# A nanobody at the strands and helix of a DUF4926 protein

One threonine, set in a strand of the target, met all three binding loops (CDRs) of the starting nanobody. That target was a DUF4926 domain-containing protein from Mycobacteriaceae, possibly just one domain of it. All structures and outcomes here were computed predictions of binding, and none was measured.

Target: MYAEHDVVVLTRDLPEEGLVAGDVGAVVGRYAAGGYEVEFTAADGSTIAVVTLASDDIRPRRRREILHVREVA

Starting nanobody: DVQLVESGGGSVQAGGSLRLSCAASGKTSSILAMGWFRQAPGKEREGVAAGNRFGSSTYYADSVKGRFTVSLDNAENTVYLQMNSLKPEDTALYYCAAAKYFSARRFSPGSVVYWGQGTQVTVSS

Modelled complex:
Amino acid sequence: MYAEHDVVVLTRDLPEEGLVAGDVGAVVGRYAAGGYEVEFTAADGSTIAVVTLASDDIRPRRRREILHVREVA
Amino acid sequence: DVQLVESGGGSVQAGGSLRLSCAASGKTSSILAMGWFRQAPGKEREGVAAGNRFGSSTYYADSVKGRFTVSLDNAENTVYLQMNSLKPEDTALYYCAAAKYFSARRFSPGSVVYWGQGTQVTVSS
Repeated sequence: MYAEHDVVVLTRDLPEEGLVAGDVGAVVGRYAAGGYEVEFTAADGSTIAVVTLASDDIRPRRRREILHVREVA
Repeated sequence: DVQLVESGGGSVQAGGSLRLSCAASGKTSSILAMGWFRQAPGKEREGVAAGNRFGSSTYYADSVKGRFTVSLDNAENTVYLQMNSLKPEDTALYYCAAAKYFSARRFSPGSVVYWGQGTQVTVSS
């Protein structure tokens, strides 16, 4: 169960959105019936995407993960 | 597997209205969005309108904004398309579509996991 403002990691590619598994987002909303709004932002603060996802589409960061950057087109 | 069955297509005069329905059955719990595509002869299939299953967000193609309204009934696993102020350019085969994620910015064929068989809408001038 994820809360609003949780940092989450995408578990699958979303090619139509220009996103790949491993991309980091933030939960910006959640639904009682299950499901989350997740925002993916660029370093300049611009929104890359806001998508409705199931819990299986996201995971928490793991405590020993090294964060990487990926530049979008 | 999910099966999608469209209904409500038909012929109307320009300026008229139609309401399309699409019922989903099967393993529908995996669906987070439902919506509509259309394809006219000689054109690519285009996303028309879609909504997430929570009713909180919708997508509309620019060509239909203000005229078409998409709505979802989760209890019936059914998506509707209310089409008002119809134009001859709206003539197309309309396909119900289901997706496992949703974006309000676009609804493209690559995001679709299940398709209906299509229902014809014909708008005469």

Numbering ran sequentially along each chain, without an antibody scheme. The threonine was target Thr52, not to be confused with binder position 52, an asparagine. CDR1 lay against target Thr52, Leu53 and Ala54, while CDR2 also covered a patch around target Tyr31. CDR3 reached from the threonine's strand to the helix bearing target Glu16 and Glu17. Every swap was made in the binder, and each trial was compared with the reference, the best design up to that point.

## The strand and the patch around target Tyr31

The first trial, p.Phe102Ile in CDR3, was predicted to diminish binding sharply. Binder Phe102 had formed a backbone-to-backbone hydrogen bond with target Thr52, and with isoleucine no reliable pose emerged. Isoleucine has the same backbone groups, so the side chain presumably mattered indirectly, perhaps because a ring held the loop in a way that a compact, branched group could not.

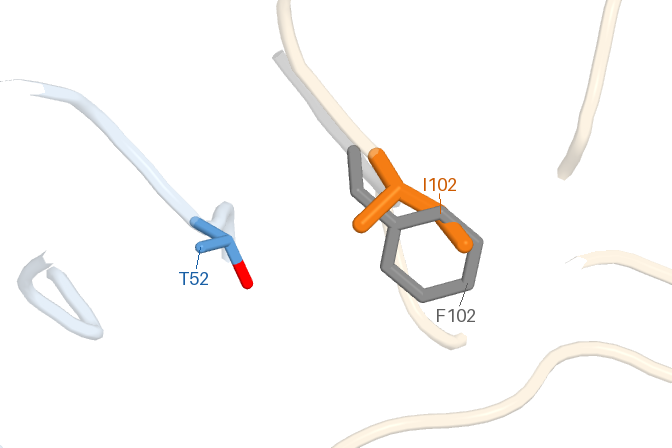
The p.Phe102Ile swap beside target Thr52, with the old side chain in gray, the new one in orange and target residues in blue. Dashes in these pictures mark polar contacts in a single prediction; the discussion ignores those that don't recur across predictions.

With p.Phe54Asp + p.Ser108Asn, the modelled interaction became much weaker. In CDR2, Phe54 had rested on target Tyr31, Ala33, Gly34, Gly35 and Thr52, while Ser108 in CDR3 had hydrogen-bonded to target Glu16. The variant could not be placed with confidence. Burying a charge on that largely nonpolar patch was probably costly, although the swaps were not separated.

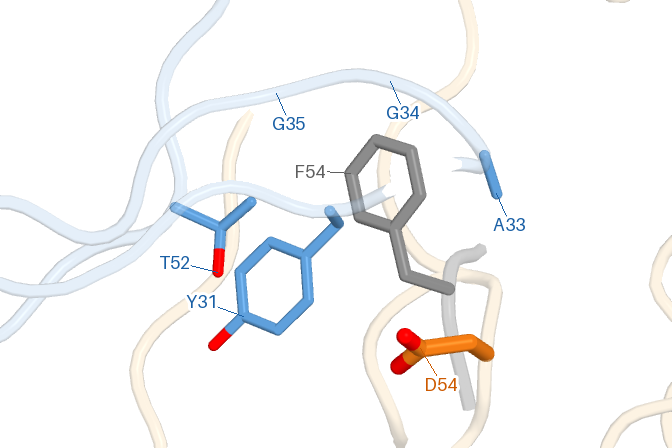
The p.Phe54Asp swap with target Tyr31, Ala33, Gly34, Gly35 and Thr52.

The calculation strongly disfavored p.Phe54Asn + p.Tyr101Thr. Tyr101 in CDR3 had packed against target Leu14, Glu17 and Val51, so two contacting rings gave way to small polar groups at once. No dependable pose remained, and either loss of surface could have been responsible.

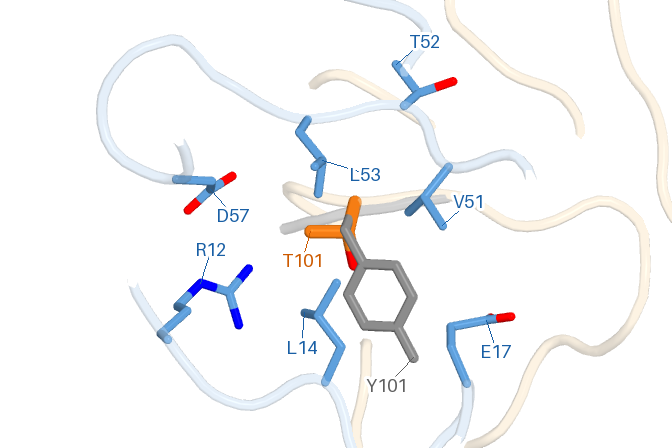
The p.Tyr101Thr swap among target residues including Leu14, Glu17 and Val51.

For p.Ser56Gly + p.Val113Ala, the modelled interaction grew stronger, and this design became the reference. Ser56 in CDR2 had packed on target Tyr31 and hydrogen-bonded to it. Glycine only grazed that residue, but binder Asn52 gained a hydrogen bond to it. Position 113 in CDR3 made no lasting target contact in either form. Glycine may have let CDR2 settle differently, though an indirect effect of the alanine remained possible.

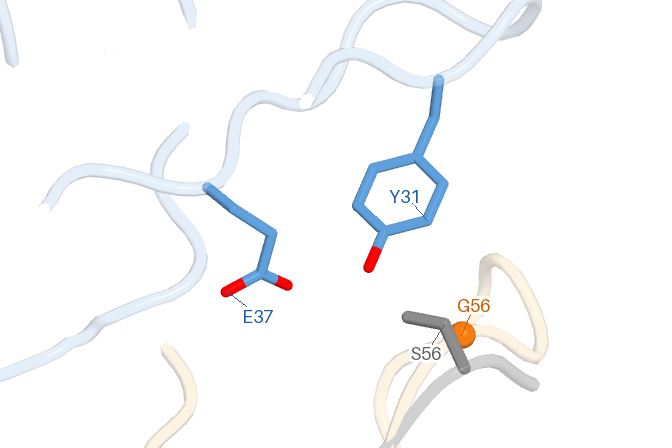
The p.Ser56Gly swap near target Tyr31 and Glu37.

## The polar contacts of CDR2 and the rings of CDR3

Next, p.Asn52Ile + p.Tyr101Arg was predicted to diminish binding greatly. In the reference, Asn52 of CDR2 hydrogen-bonded to target Tyr31, Glu37 and Thr52, and Tyr101 supplemented its packing with a hydrogen bond to target Glu17. The variant yielded no trustworthy pose. Isoleucine could not supply the amide's bonds, and arginine, though complementary to glutamate in charge, was probably a poor substitute for a flat ring.

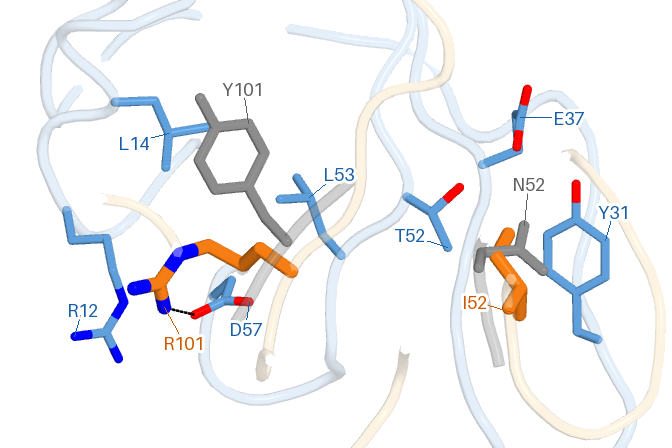
The p.Asn52Ile + p.Tyr101Arg swaps with target residues including Leu14, Tyr31, Glu37 and Thr52.

The pair p.Asn52Tyr + p.Phe102Tyr also left the modelled interaction far weaker. Both original residues had hydrogen-bonded to target Thr52, and the complex now lacked a convincing arrangement. A bulky ring in place of the small amide seemed the larger disruption, but this trial alone could not show that.

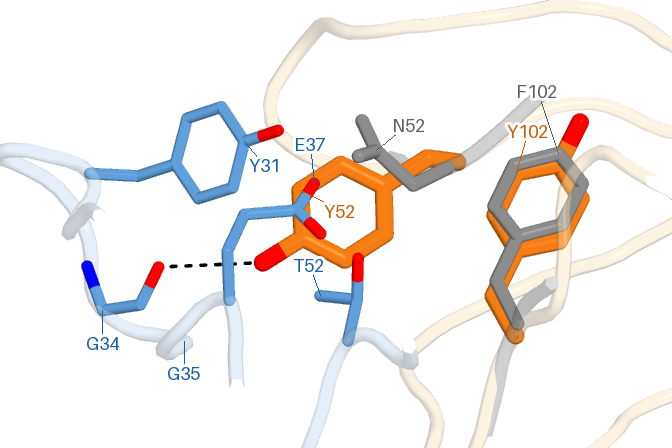
The p.Asn52Tyr + p.Phe102Tyr swaps near target Tyr31, Glu37 and Thr52.

The calculation disfavored p.Phe102Tyr + p.Ser111Ala, though less severely. Binder Tyr102 kept the backbone bond to target Thr52 and packed against it. In CDR3, Ala111 packed on target Glu16, which serine had only brushed, while binder Asn52 lost its bond to target Glu37. Tyrosine at 102 was thus compatible with the pose, pointing toward position 52 in the previous trial. The extra packing brought no net benefit.

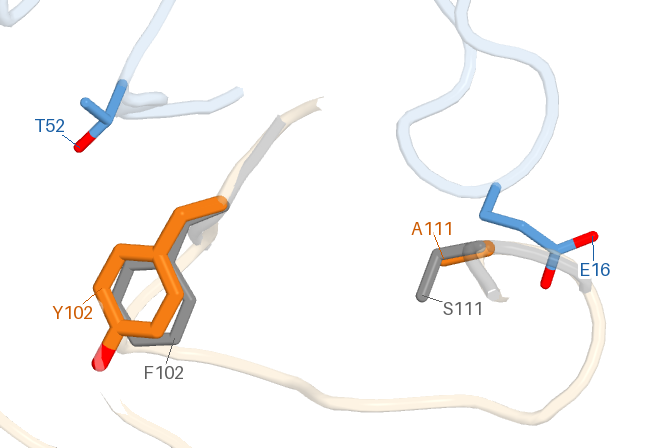
The p.Phe102Tyr + p.Ser111Ala swaps with target Glu16 and Thr52.

A much weaker modelled interaction followed p.Leu32Ser + p.Tyr101Phe. Leu32 in CDR1 had lain against target Leu53 and Ala54, and serine offered little nonpolar surface to replace it. Phenylalanine kept the ring at 101 but lacked the hydroxyl suited to target Glu17. With no credible pose, the two effects could not be disentangled.

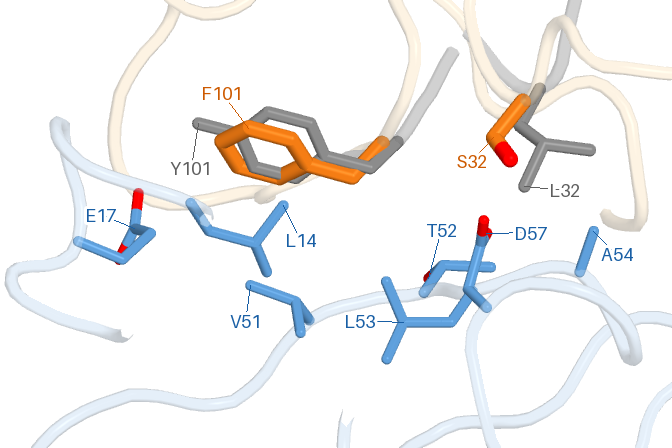
The p.Leu32Ser + p.Tyr101Phe swaps with target residues including Leu14, Glu17, Leu53 and Ala54.

On its own, p.Tyr101Leu was strongly disfavored by the calculation. Tyrosine's packing and its bond to target Glu17 gave way to glancing contacts with target Arg12, Leu14, Glu17, Val51, Thr52 and Leu53. Binder Asn52 also lost its bond to target Glu37. Hydrophobicity alone apparently fell short here: the position seemed to need tyrosine's shape, its polar tip, or both.

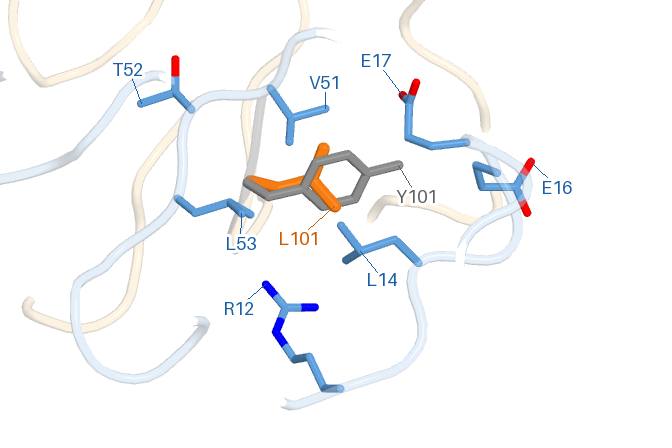
The p.Tyr101Leu swap among target residues including Leu14, Glu17, Val51 and Leu53.

## Around target Thr52 and Leu53

Two CDR2 swaps, p.Asn52Leu + p.Ser57Gln, were predicted to diminish binding substantially. Leu52 packed on target Tyr31 and Thr52 without the asparagine's hydrogen bonds. Gln57 bonded to target Tyr31 and Glu37, reaching further than the serine, which had scarcely met the target. Binder Tyr101 and Ser108 gained packing on target Leu53 and Glu16, respectively, but Phe54 lost its hold on target Tyr31, Gly35 and Thr52. The new contacts seemingly could not compensate for a poorly seated CDR2.

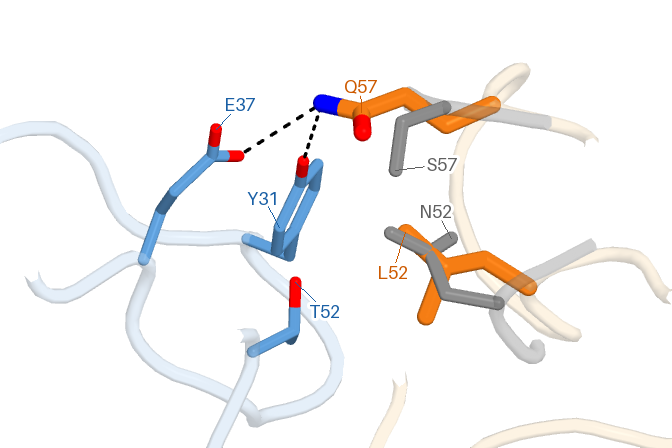
The p.Asn52Leu + p.Ser57Gln swaps near target Tyr31, Glu37 and Thr52.

Under p.Asn52Thr + p.Ser103Ile, the modelled interaction weakened greatly. The binder's new threonine only skimmed target Thr52 and, though polar, reproduced none of the amide's bonds, perhaps for lack of reach. In CDR3, Ile103 packed on target Glu17 and Val51, which serine had touched lightly, while binder Arg106 lost its packing on Glu17. Either the missing bonds or crowding near the helix might have contributed.

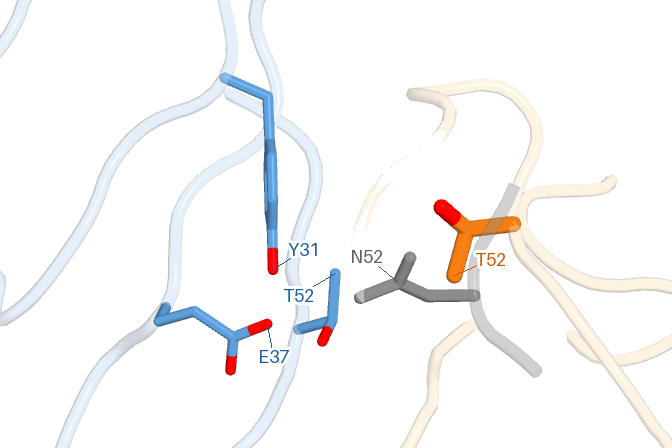
The p.Asn52Thr swap with target Tyr31, Glu37 and Thr52.

The single swap p.Leu32Gln was heavily disfavored by the calculation. Glutamine still met target Ala54 but no longer packed on target Leu53. Elsewhere, binder Phe102 gained packing on target Thr52, and binder Asn52 lost its bond to target Glu37. Together with the earlier serine variant, this suggested that CDR1 needed a nonpolar partner for the target's leucine.

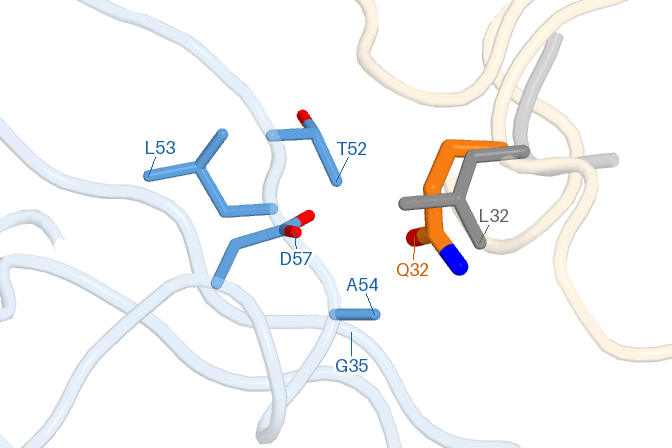
The p.Leu32Gln swap near target Thr52, Leu53 and Ala54.

## The Tyr31 patch and the helix side of CDR3

The combination p.Asn52Val + p.Phe54Tyr was predicted to diminish binding steeply. Valine removed the hydrogen-bonding amide, and tyrosine added a hydroxyl to the ring that had covered target Tyr31, Ala33, Gly35 and Thr52. No well-defined pose resulted. Because every earlier design lacking Asn52 had also fared badly, this said little about tyrosine at 54.

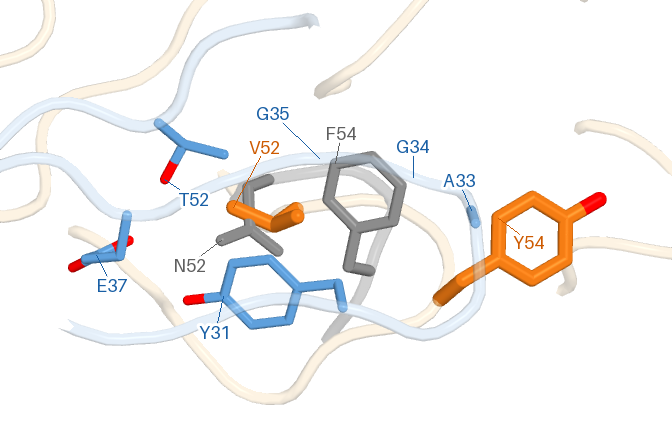
The p.Asn52Val + p.Phe54Tyr swaps with target residues including Tyr31, Gly35, Glu37 and Thr52.

The calculation favored p.Phe54Ile + p.Ser111Gln, and both swaps were carried forward. Ile54 packed on the same target residues as phenylalanine, so the patch did not require a ring. Gln111, like serine, made only slight contact with target Glu16. Binder Tyr101 gained packing on target Leu53, whereas Asn52 lost its bonds to target Tyr31 and Glu37, keeping the one to Thr52. These contacts did not clearly explain the gain or assign it to either swap. They did caution against blaming earlier setbacks on the Glu37 bond alone.

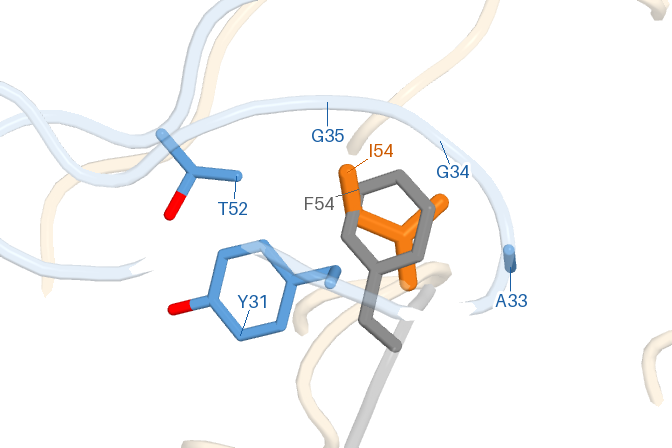
The p.Phe54Ile swap with target Tyr31, Ala33, Gly34, Gly35 and Thr52.

Against this reference, p.Asn52Thr + p.Phe102Trp made the modelled interaction far weaker. Trp102 preserved both the backbone bond and the packing with target Thr52, and binder Gln111 gained packing on target Glu16. Threonine at binder position 52, however, had no persistent target contact. Losing the asparagine's bond and packing was the more visible explanation, although tryptophan could also have carried a cost.

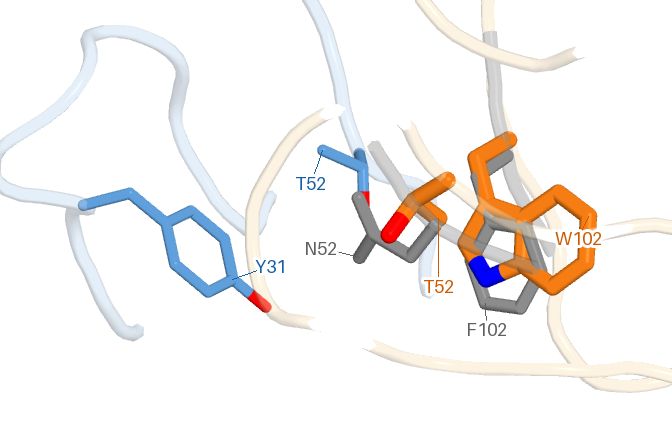
The p.Asn52Thr + p.Phe102Trp swaps near target Tyr31 and Thr52.

A large drop in predicted binding came with p.Asn52Thr + p.Ser103Glu. Binder Ser103 had lightly touched target Glu17, Val50 and Val51, and the variant found no reliable pose. The other designs with threonine at 52 had retained one, so the added negative charge near target Glu17 may have compounded the loss of asparagine.

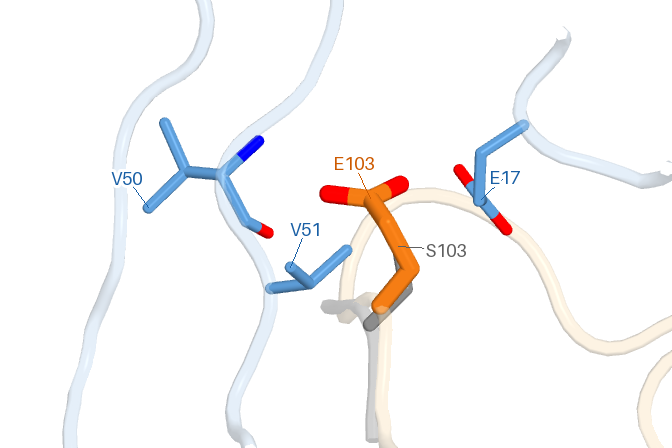
The p.Ser103Glu swap beside target Glu17, Val50 and Val51.

The swap p.Ile54Leu was predicted to boost binding and was kept. Leucine packed on target Tyr31, Gly35 and Thr52, giving up isoleucine's contact with Ala33, and binder Asn52 regained its hydrogen bond to Tyr31. The two side chains are isomers, so shape was the likely cause. Branching further from the backbone may have let the neighboring asparagine sit better.

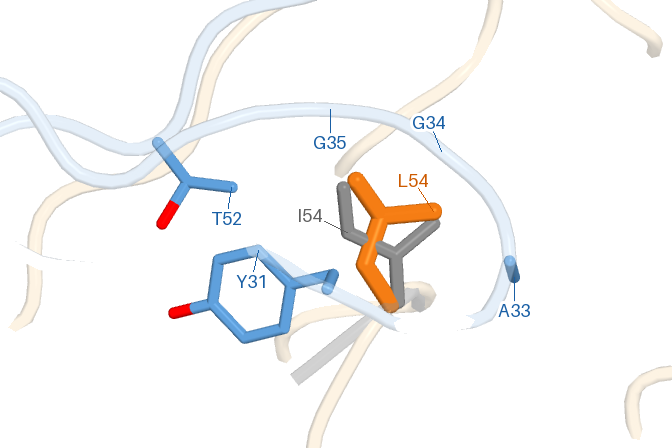
The p.Ile54Leu swap with target Tyr31, Ala33, Gly34, Gly35 and Thr52.

## The whole interface

That last design was the best overall, with a confidently modelled interface and much stronger predicted binding than the start. Relative to the starting nanobody, it carried p.Phe54Leu + p.Ser56Gly + p.Ser111Gln + p.Val113Ala.

Final nanobody: DVQLVESGGGSVQAGGSLRLSCAASGKTSSILAMGWFRQAPGKEREGVAAGNRLGGSTYYADSVKGRFTVSLDNAENTVYLQMNSLKPEDTALYYCAAAKYFSARRFSPGQVAYWGQGTQVTVSS

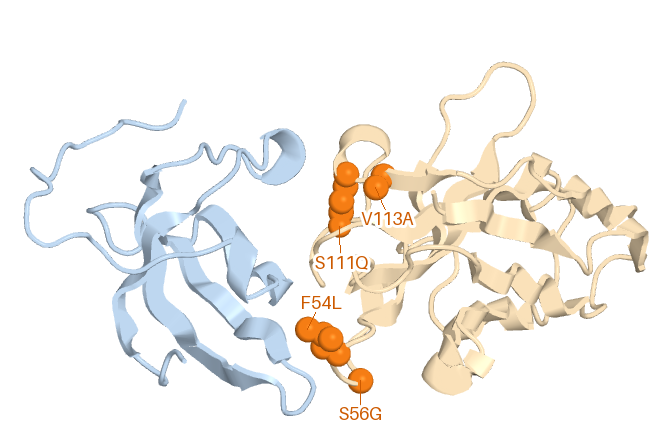
The final complex, with the target in pale blue, the binder in pale orange and side chains that differ from the start as orange spheres.

The predictions favored a binder built around target Thr52, held by the side chain of Asn52 and the backbone of Phe102. Every replacement of Asn52 fared badly, although each came with a second swap. At 102, aromatic residues could preserve the backbone bond, but no design improved by replacing phenylalanine. The target's Tyr31 patch suited a nonpolar side chain at binder position 54, preferably leucine, with glycine accepted nearby at 56. Target Leu53 and Ala54 called for a nonpolar partner such as binder Leu32.

Toward the helix, the calculation preferred binder Tyr101, which packed on target Leu14, Glu17, Val51 and Leu53 and hydrogen-bonded to Glu17. Binder Arg106 formed a salt bridge with that glutamate, Ser108 packed on target Glu16, and the backbone of Lys100 bonded to target Arg12, though none of these three was tested alone.

The clearest things to avoid, on these predictions, were glutamine at binder position 32, leucine at 101 and isoleucine at 102. Paired swaps also argued, less directly, against losing the amide at 52, putting a small polar or charged group at 54, or placing an acidic side chain beside target Glu17.